# Side-chain replacements in a minibinder against a DUF86 protein

The target was a bacterial DUF86 domain-containing protein. Its binding site was a largely helical surface on which charged side chains bordered a patch of leucine and isoleucine.

Target sequence: MSRTYDIYLQDIVEAINRIESYIQGTTRCQFETDRMRFDAVVRNLEIIGESVKQVPDSIRENYPNVSWRKIAGLRDRLIHAYFDIDIDIIWDIVHSELPILKSEIQRIINEQHE

Starting minibinder, 86 residues: EKIKFDDGFDYELYTKEELLELVKKYEESDYPVFIKVKEVDGKLYVADDNDPNNPWAKVLKKPSNKIAFFDDKPYTLEELYELLQQ

Computed backbone of the complex, before any changes:
Amino acid sequence: MSRTYDIYLQDIVEAINRIESYIQGTTRCQFETDRMRFDAVVRNLEIIGESVKQVPDSIRENYPNVSWRKIAGLRDRLIHAYFDIDIDIIWDIVHSELPILKSEIQRIINEQHE
Amino acid sequence: EKIKFDDGFDYELYTKEELLELVKKYEESDYPVFIKVKEVDGKLYVADDNDPNNPWAKVLKKPSNKIAFFDDKPYTLEELYELLQQ
Repeated sequence: MSRTYDIYLQDIVEAINRIESYIQGTTRCQFETDRMRFDAVVRNLEIIGESVKQVPDSIRENYPNVSWRKIAGLRDRLIHAYFDIDIDIIWDIVHSELPILKSEIQRIINEQHE
Repeated sequence: EKIKFDDGFDYELYTKEELLELVKKYEESDYPVFIKVKEVDGKLYVADDNDPNNPWAKVLKKPSNKIAFFDDKPYTLEELYELLQQ
């Protein structure tokens, strides 16, 4: 059942689920002032960025709606410039981009198993 | 001529002169920069990840955010420029 790339796809979904759990019931203002919550979100965004790097080109080429390369660059930015990260953009990614990504990754997982 | 490495980026072949020009341009720019460079068999491959429409890259938007790598080791653009002139 589990192939190496299946693990990375599932890591992406799990990291998104953790982020959703961390921000449940949180306003943008609360997010901007809660350093621990921000760090937890950033940590899981780093996991997402690393995991997309590990997905084989054969999968990525079949699912061009996922911005694989663009997401891969996220981790390196977060690690190397942590203190310059724009909190509002993190909030926007979490609410606008992650739901789309989650849906696309779940579709890949389902199609690769059937 | 593009090549892919195991880091998920699309690399293009550059001459040393082309890369020096790119680095100088980016050092002087008023926008954030993210580039990766790898040397393989005496050839320079560059992934230029500067896309203003990339929502994932907007997490860094200060002009001082000049992120560069050479063979997976981080450099300032000035350091990279000096390295390439050796």

All structures and binding effects described here were computed, and none was measured. A script chose the replacements, making each variant from the current lead, the best design up to that point.

In the starting model, a binder loop placed Trp56 and Val59 on the target's hydrophobic patch around Leu74. The binder's strands supplied Phe34, Ile67 and Phe69, which together covered target Asp76, Arg77 and His80.

## 1. F34W and N54Y

The first variant combined F34W with N54Y and ranked lower than the starting design, which remained the lead. In the binder, Phe34 on strand 3 had rested against target Asp76 and Arg77, while the loop residue Asn54 lay against target Lys70. The variant could not be placed reliably on the target. Either larger side chain may have crowded its site, but their effects could not be separated.

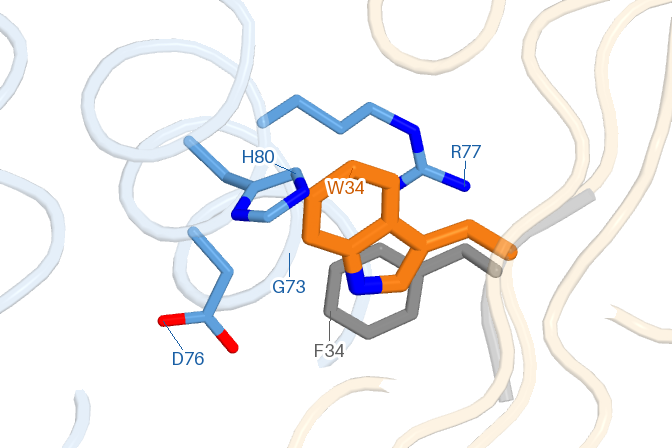
F34W beside target Gly73, Asp76, Arg77 and His80, with the old side chain gray, the new one orange and target residues blue. Each close-up shows one of several predicted models, with close polar atoms joined by dashes; the discussion ignores those that don't recur across predictions.

## 2. P52Y and P55I

With the loop replacements P52Y and P55I, predicted binding was greatly improved, and this variant became the current lead. Binder Pro55 had touched only target Glu97, whereas Ile55 also reached Ile89, Asp92 and Ile93. Binder position 52 made no steady contact before or after. Nearby, binder Asp49 took over from Asp51 in a salt bridge to target Lys70.

A branched hydrocarbon side chain suits neighboring isoleucines, so broader hydrophobic packing was a plausible explanation. Removing the prolines may also have let the loop settle differently, and neither replacement could take sole credit.

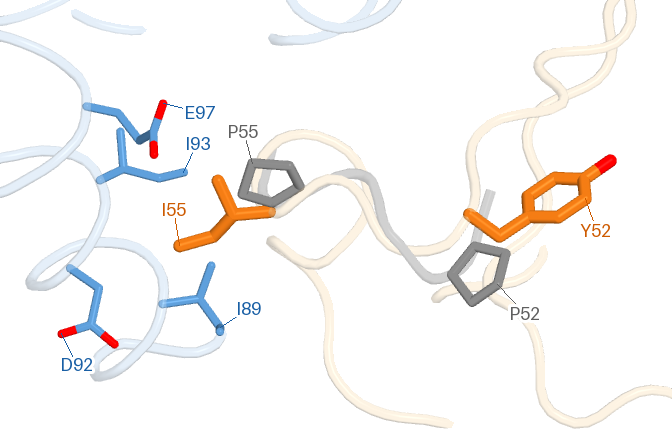
P55I and P52Y, shown with target Ile89, Asp92, Ile93 and Glu97.

## 3. D10E and L60G

Computed binding went down sharply with D10E and L60G. Binder Asp10, on strand 2, had sat near the like charge of target Asp57, and the loop residue Leu60 had packed against target Arg77, Ala81 and Ile85. No dependable model of the new complex emerged. Glutamate preserves the charge, whereas glycine removes the side chain and loosens the backbone, making L60G the likelier cause.

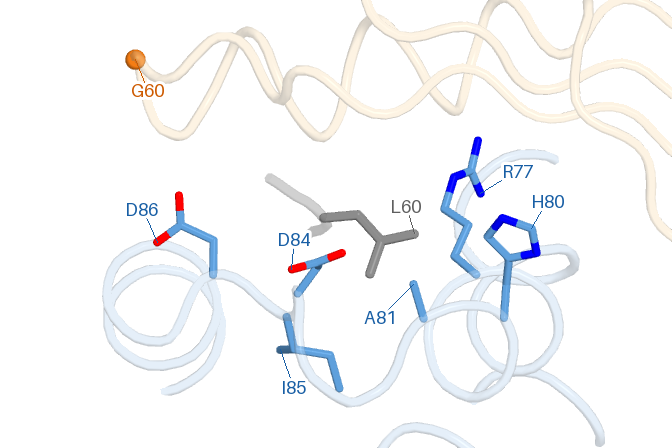
L60G, with the variant laid onto the earlier design's pose, near target Arg77, Ala81 and Ile85.

## 4. D6N and L60A

The pair D6N and L60A left predicted binding essentially unchanged, and the lead was kept. Binder Asn6 grazed target Gln54 from a loop where aspartate had made no steady contact. Binder Ala60 gave up leucine's packing and only brushed target Ala81 and Asp84, while binder Ser64 came to rest on that same alanine. Leucine's bulk therefore appeared dispensable, suggesting that any harm from glycine had more to do with backbone flexibility.

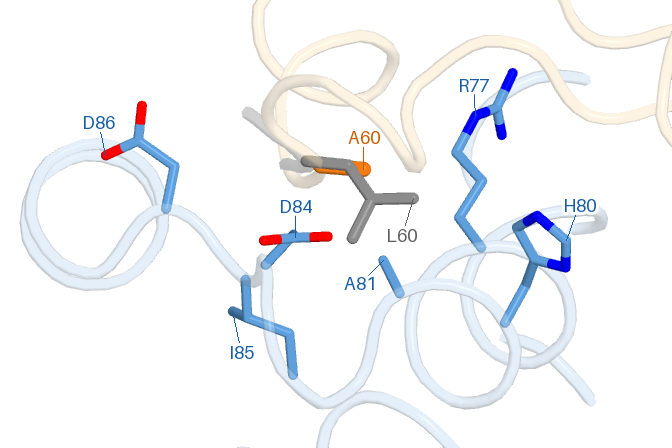
L60A beside target Arg77, Ala81, Asp84 and Ile85.

## 5. F34Y and L60S

A variant carrying F34Y and L60S came out far behind in the prediction. Binder Tyr34 kept the ring's contacts with target Asp76 and Arg77, reached Gly73 and formed a hydrogen bond to Asp76. Binder Ser60 made only glancing contact with target Ala81. Target Asp84 lost its hydrogen bond to binder Ser64 but gained a salt bridge to binder Lys62.

These contacts did not explain so large a loss. One possibility was that a new hydroxyl group gave up more by leaving water than it recovered at the interface.

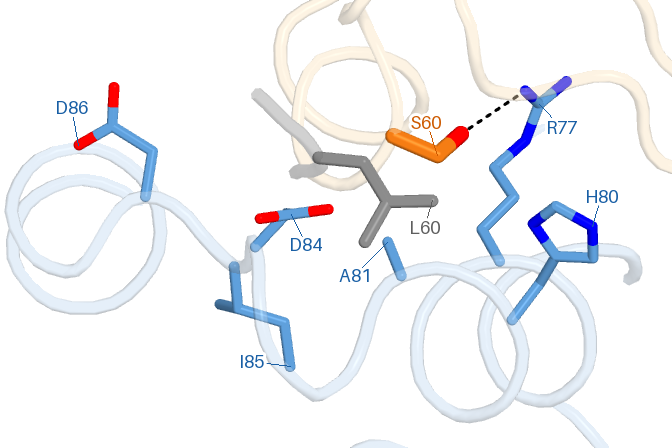
L60S beside target Arg77, Ala81, Asp84 and Ile85.

## 6. K36D, W56F, A57P and V59F

Together, K36D, W56F, A57P and V59F were predicted to diminish binding severely. In the lead, binder Trp56 lay among target Lys70, Ile71, Leu74 and Ile93, with binder Ala57 also touching the lysine. Binder Val59 fitted against target Leu74, Arg77, Leu78 and Ile90, and binder Lys36 paired with target Asp76.

The variant had no well-defined binding position. It reversed the charge of a salt-bridge partner, resized two hydrophobic anchors and constrained the loop with proline, any of which might have been costly.

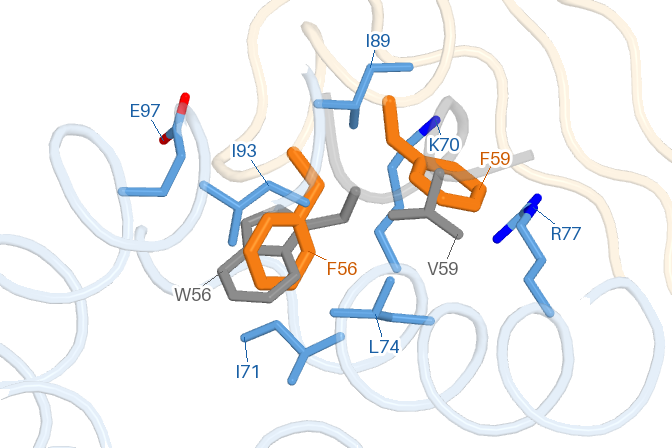
W56F and V59F among target Lys70, Ile71, Leu74, Arg77, Ile89 and Ile93.

## 7. F9Y, D49L, I55N and V59A

Predicted binding was greatly reduced by F9Y, D49L, I55N and V59A. Binder Phe9 had covered target Ala72 and Gly73, and binder Asp49, on strand 4, had formed salt bridges with target Lys70 and Arg77. The new complex was too uncertain to inspect. A polar residue at binder position 55 and a smaller one at 59 probably thinned the hydrophobic packing, although the other replacements may have contributed.

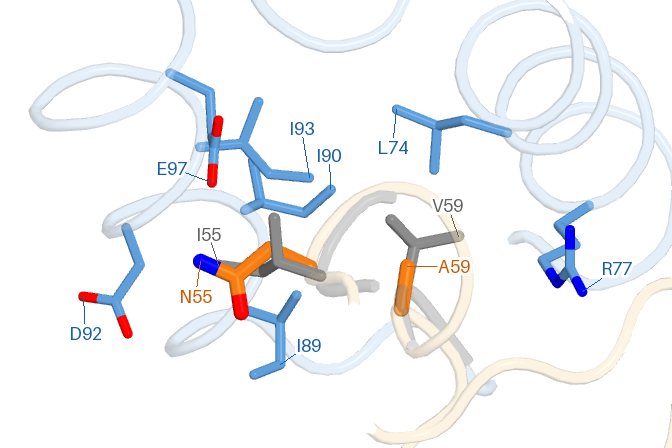
V59A and I55N with target Leu74, Ile89, Ile90 and Ile93.

## 8. D49F and K58F

The variant with D49F and K58F ranked about level with the current lead and was not carried forward. Binder Phe49 lost the salt bridges to target Lys70 and Arg77, but lay against Arg69 and made a backbone hydrogen bond with Lys70. In the binder loop, Phe58 touched target Ile89, as lysine had. The salt bridges thus seemed replaceable, perhaps because new contacts, including a backbone hydrogen bond between binder Trp56 and target Arg77, compensated.

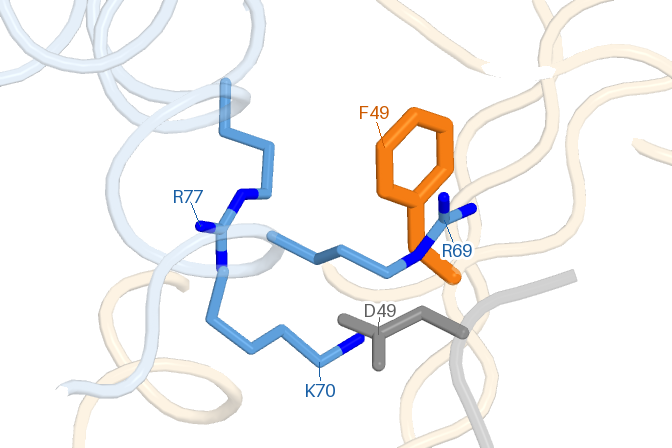
D49F beside target Arg69, Lys70 and Arg77.

## 9. K4T, F9W, D49N and I55V

Computed binding went down with K4T, F9W, D49N and I55V. On binder strand 1, Thr4 lost lysine's salt bridge to target Asp57, while binder Asn49 traded its predecessor's salt bridges for contact with target Arg69. Despite its size, binder Trp9 only skimmed the surface that phenylalanine had covered. The shorter Val55 kept most of isoleucine's contacts but no longer reached target Asp92. Several small losses may have added up.

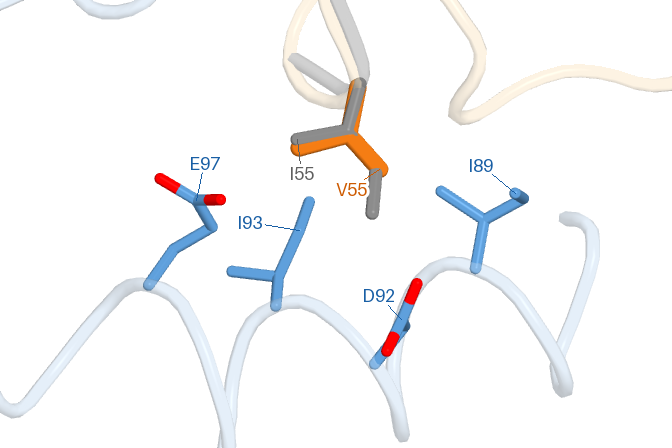
I55V beside target Ile89, Asp92, Ile93 and Glu97.

## 10. F9H, D49W, W56L and V59D

The combination of F9H, D49W, W56L and V59D ranked far lower than the current lead. No trustworthy arrangement of the two proteins was found, leaving only the old contacts as a guide. At binder position 56, leucine offered less surface than tryptophan to target Ile71, Leu74 and Ile93. At 59, aspartate introduced a charge where valine had met mostly hydrocarbon. Both were plausible liabilities, though neither was tested alone.

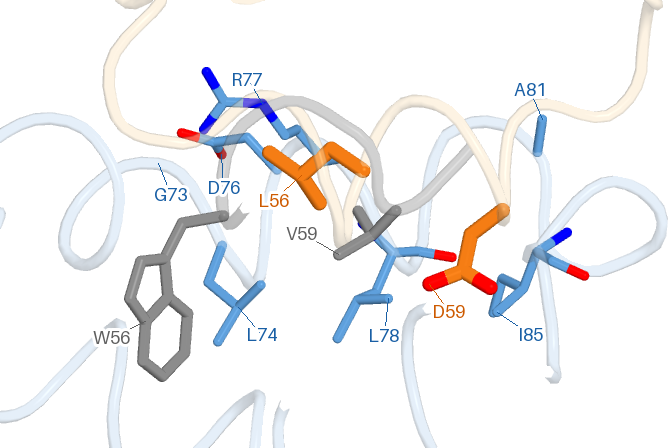
W56L and V59D, with the variant laid onto the earlier design's pose, near target Leu74, Arg77, Leu78 and Ile85.

## 11. D7W and V59D

Pairing D7W with V59D reduced predicted binding steeply. Binder Asp7 had only brushed target Lys53 and Ala72 from a loop. Binder Val59, in contrast, had combined hydrophobic packing with a backbone-to-backbone hydrogen bond to target Asp86. The variant could not be positioned with confidence. V59D was the stronger suspect, since a carboxylate there would have to shed water close to an acidic target residue.

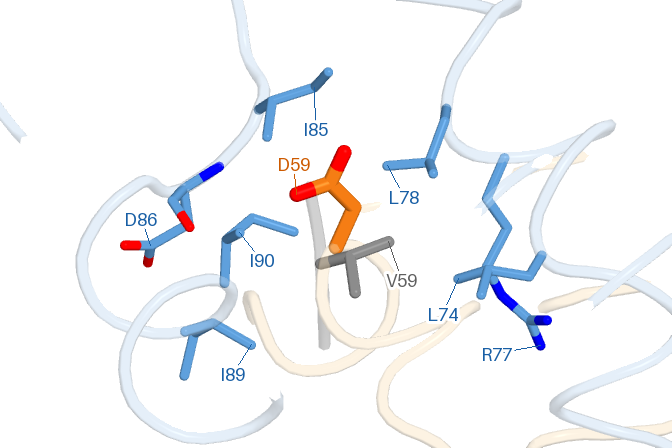
V59D, with the variant laid onto the earlier design's pose, among target Leu74, Leu78, Asp86 and Ile90.

## 12. F9V and A57T

With F9V and A57T, the design fell far behind in the prediction. Binder Val9 lost the ring's packing on target Ala72 and Gly73 and scarcely reached Arg69. Binder Thr57 kept alanine's contact with target Lys70 and added Gly73 and Arg77, but hydrogen bonds to target Arg60 and Ser67 disappeared elsewhere. Losing a flat ring over small target residues may have mattered, or the branched threonine may have shifted the loop.

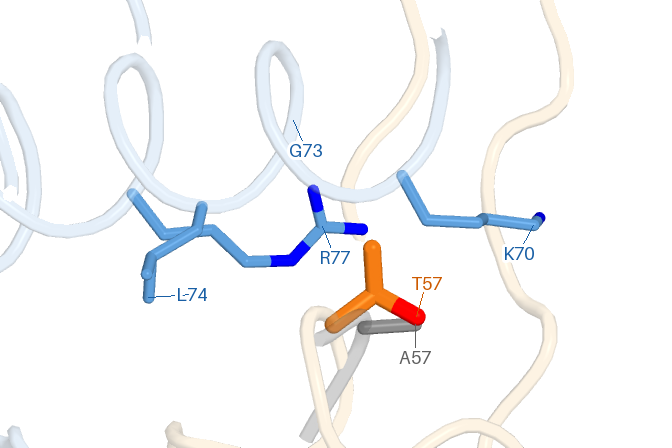
A57T beside target Lys70, Gly73, Leu74 and Arg77.

## 13. D6N, D10E, L60A and N65S

The set D6N, D10E, L60A and N65S was predicted to boost binding, and all four passed into the new lead. Binder Asn6 gained a backbone hydrogen bond with target Arg60, as binder Gly8 lost one. Binder Glu10 made no steady contact, so the close approach to negatively charged target Asp57 was gone. Binder Ala60 retained contact with target Arg77, and Ser65, in a binder loop, lightly touched target Ala81.

Because D6N and L60A together had been neutral in variant 4, the gain appeared to require D10E, N65S or both. Relief of charge repulsion was one reasonable explanation.

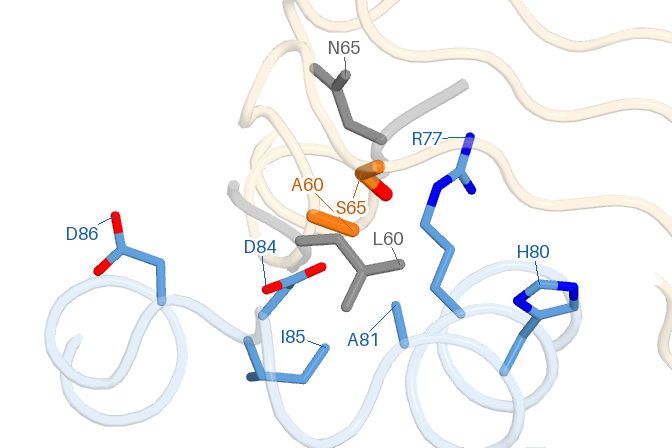
L60A and N65S with target Arg77, His80, Ala81 and Asp84.

## 14. N6D, I55P, S65Y and Q85E

Against the new lead, N6D, I55P, S65Y and Q85E sent computed binding sharply down. The binder's placement became uncertain. Restoring proline removed the isoleucine that had packed against target Asp92, Ile93 and Glu97, so the loss was consistent with variant 2. However, the variant also altered the binder residues next to target Arg60 and Ala81. Gln85, in the binder's second helix, had made no steady contact.

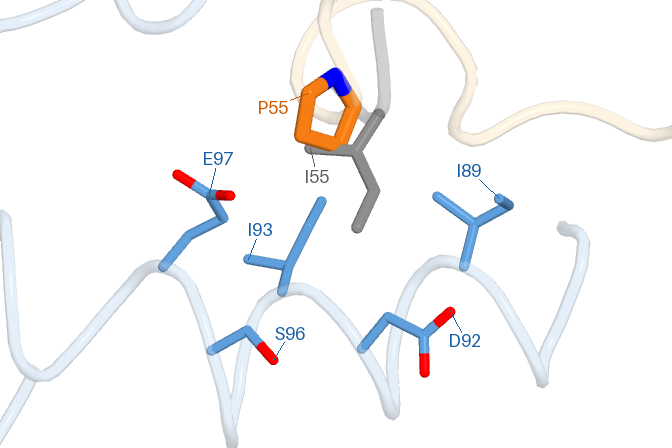
I55P beside target Ile89, Asp92, Ile93 and Glu97.

## 15. F34V and V59D

A variant bearing F34V and V59D ranked far lower. It yielded no reliable complex. Valine at binder position 34 was probably too short to cover target Asp76 and Arg77 as phenylalanine had, and aspartate again replaced the valine facing target Leu74 and Ile90. All three variants containing V59D had fared very poorly, which implicated that replacement without isolating it.

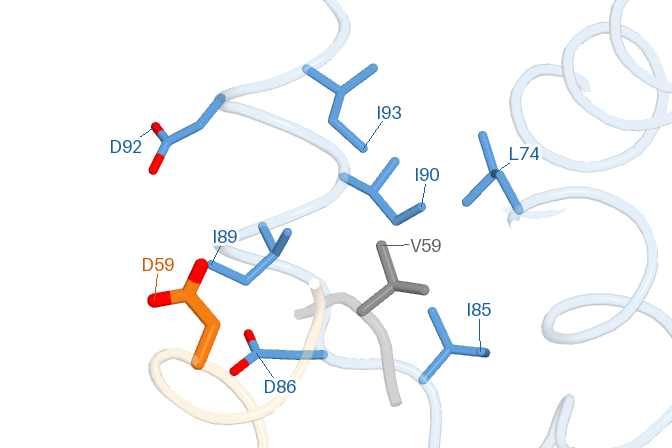
V59D, with the variant laid onto the earlier design's pose, near target Leu74, Ile85, Asp86, Ile89 and Ile90.

## 16. N54I and K66S

Predicted binding was much reduced after N54I and K66S. Binder Asn54 had leaned on target Lys70, and Lys66, on binder strand 5, had just reached target His80. Such modest contacts did not account for the loss, and the variant's own interface was unresolved. Asparagine can adopt turn conformations that isoleucine resists, so a distorted binding loop was one possibility.

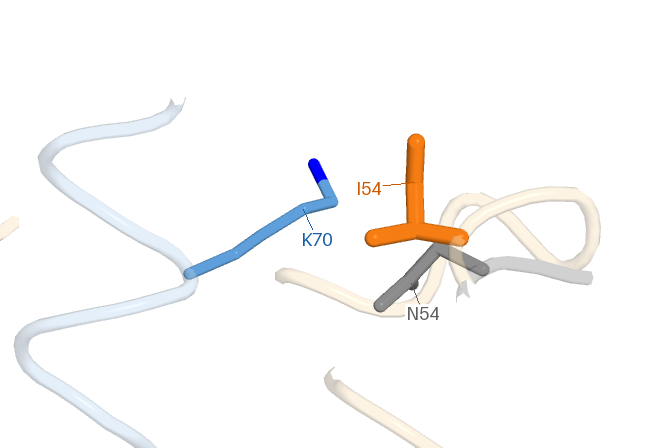
N54I beside target Lys70.

## 17. I55M and A68Q

The replacements I55M and A68Q were predicted to diminish binding greatly. Binder Ile55 had rested on the target helix around Ile93, and binder Ala68, on strand 5, had made a backbone hydrogen bond with target His80. With no convincing model of the variant bound, the cause remained open. Flexible methionine may have packed less firmly, or the longer glutamine may have disturbed the strand.

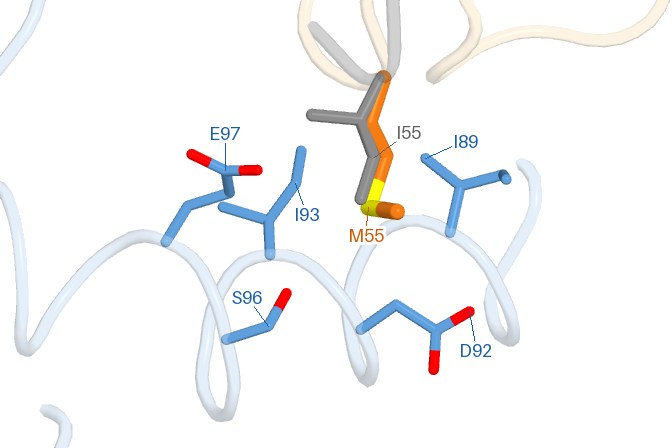
I55M beside target Asp92, Ile93, Ser96 and Glu97.

## 18. F34Y, Y52D, I55F and K62S

The variant with F34Y, Y52D, I55F and K62S came out far behind in the prediction. In the current lead, binder Tyr52 had come to pack against target Arg77 and hydrogen-bond to it, but Asp52 did neither. Binder Tyr34 again added a hydrogen bond to target Asp76, binder Phe55 added contact with target Ile89, and binder Ser62 settled against target Asp84.

Losing the ring at position 52 may have outweighed these additions. F34Y was also suspect, having appeared in variant 5 with a similar result.

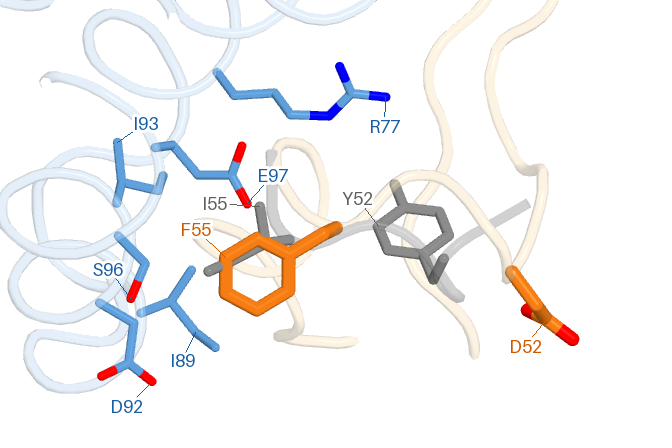
I55F and Y52D with target Arg77, Ile89, Asp92, Ile93 and Glu97.

## The final design and what the predictions favored

Variant 13 was the best design overall and ranked far higher than the start in predicted binding. It carried D6N, D10E, P52Y, P55I, L60A and N65S.

Final sequence: EKIKFNDGFEYELYTKEELLELVKKYEESDYPVFIKVKEVDGKLYVADDNDYNNIWAKVAKKPSSKIAFFDDKPYTLEELYELLQQ

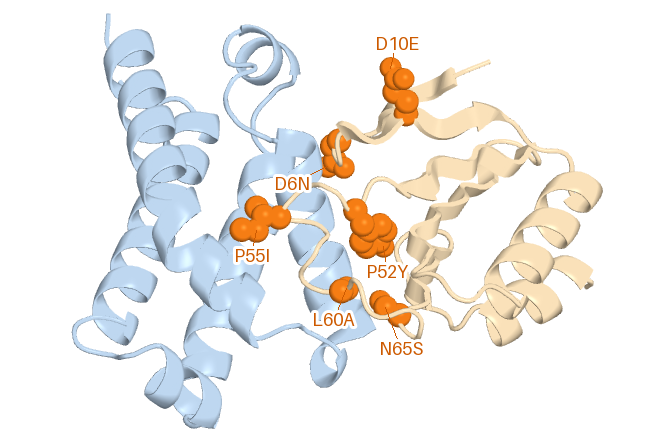
The whole final complex, with the target pale blue, the binder pale orange and side chains that differ from the start as orange spheres.

Every variant combined replacements, so preferences at single positions remained inferences. The predictions favored a hydrophobic binder loop, with branched Ile55, a large aromatic Trp56 and a compact Val59 covering target Ile71, Leu74, Ile89, Ile90 and Ile93. Alongside it, binder Phe9 lay over target Gly73, binder Phe34 and Tyr52 met target Arg77, and binder Lys36 supplied a positive partner for target Asp76. Binder Ile67 and Phe69 packed against target His80 but were never varied.

There was some latitude at binder position 49, which accepted phenylalanine, and at 60, which accepted alanine. The predictions weighed against a charge at 59, smaller side chains at 56, glycine or serine at 60, and departures from phenylalanine at 9 and 34 or asparagine at 54. Overall, they favored close hydrophobic fit with like charges kept apart, and an added hydrogen bond was no assurance of better predicted binding.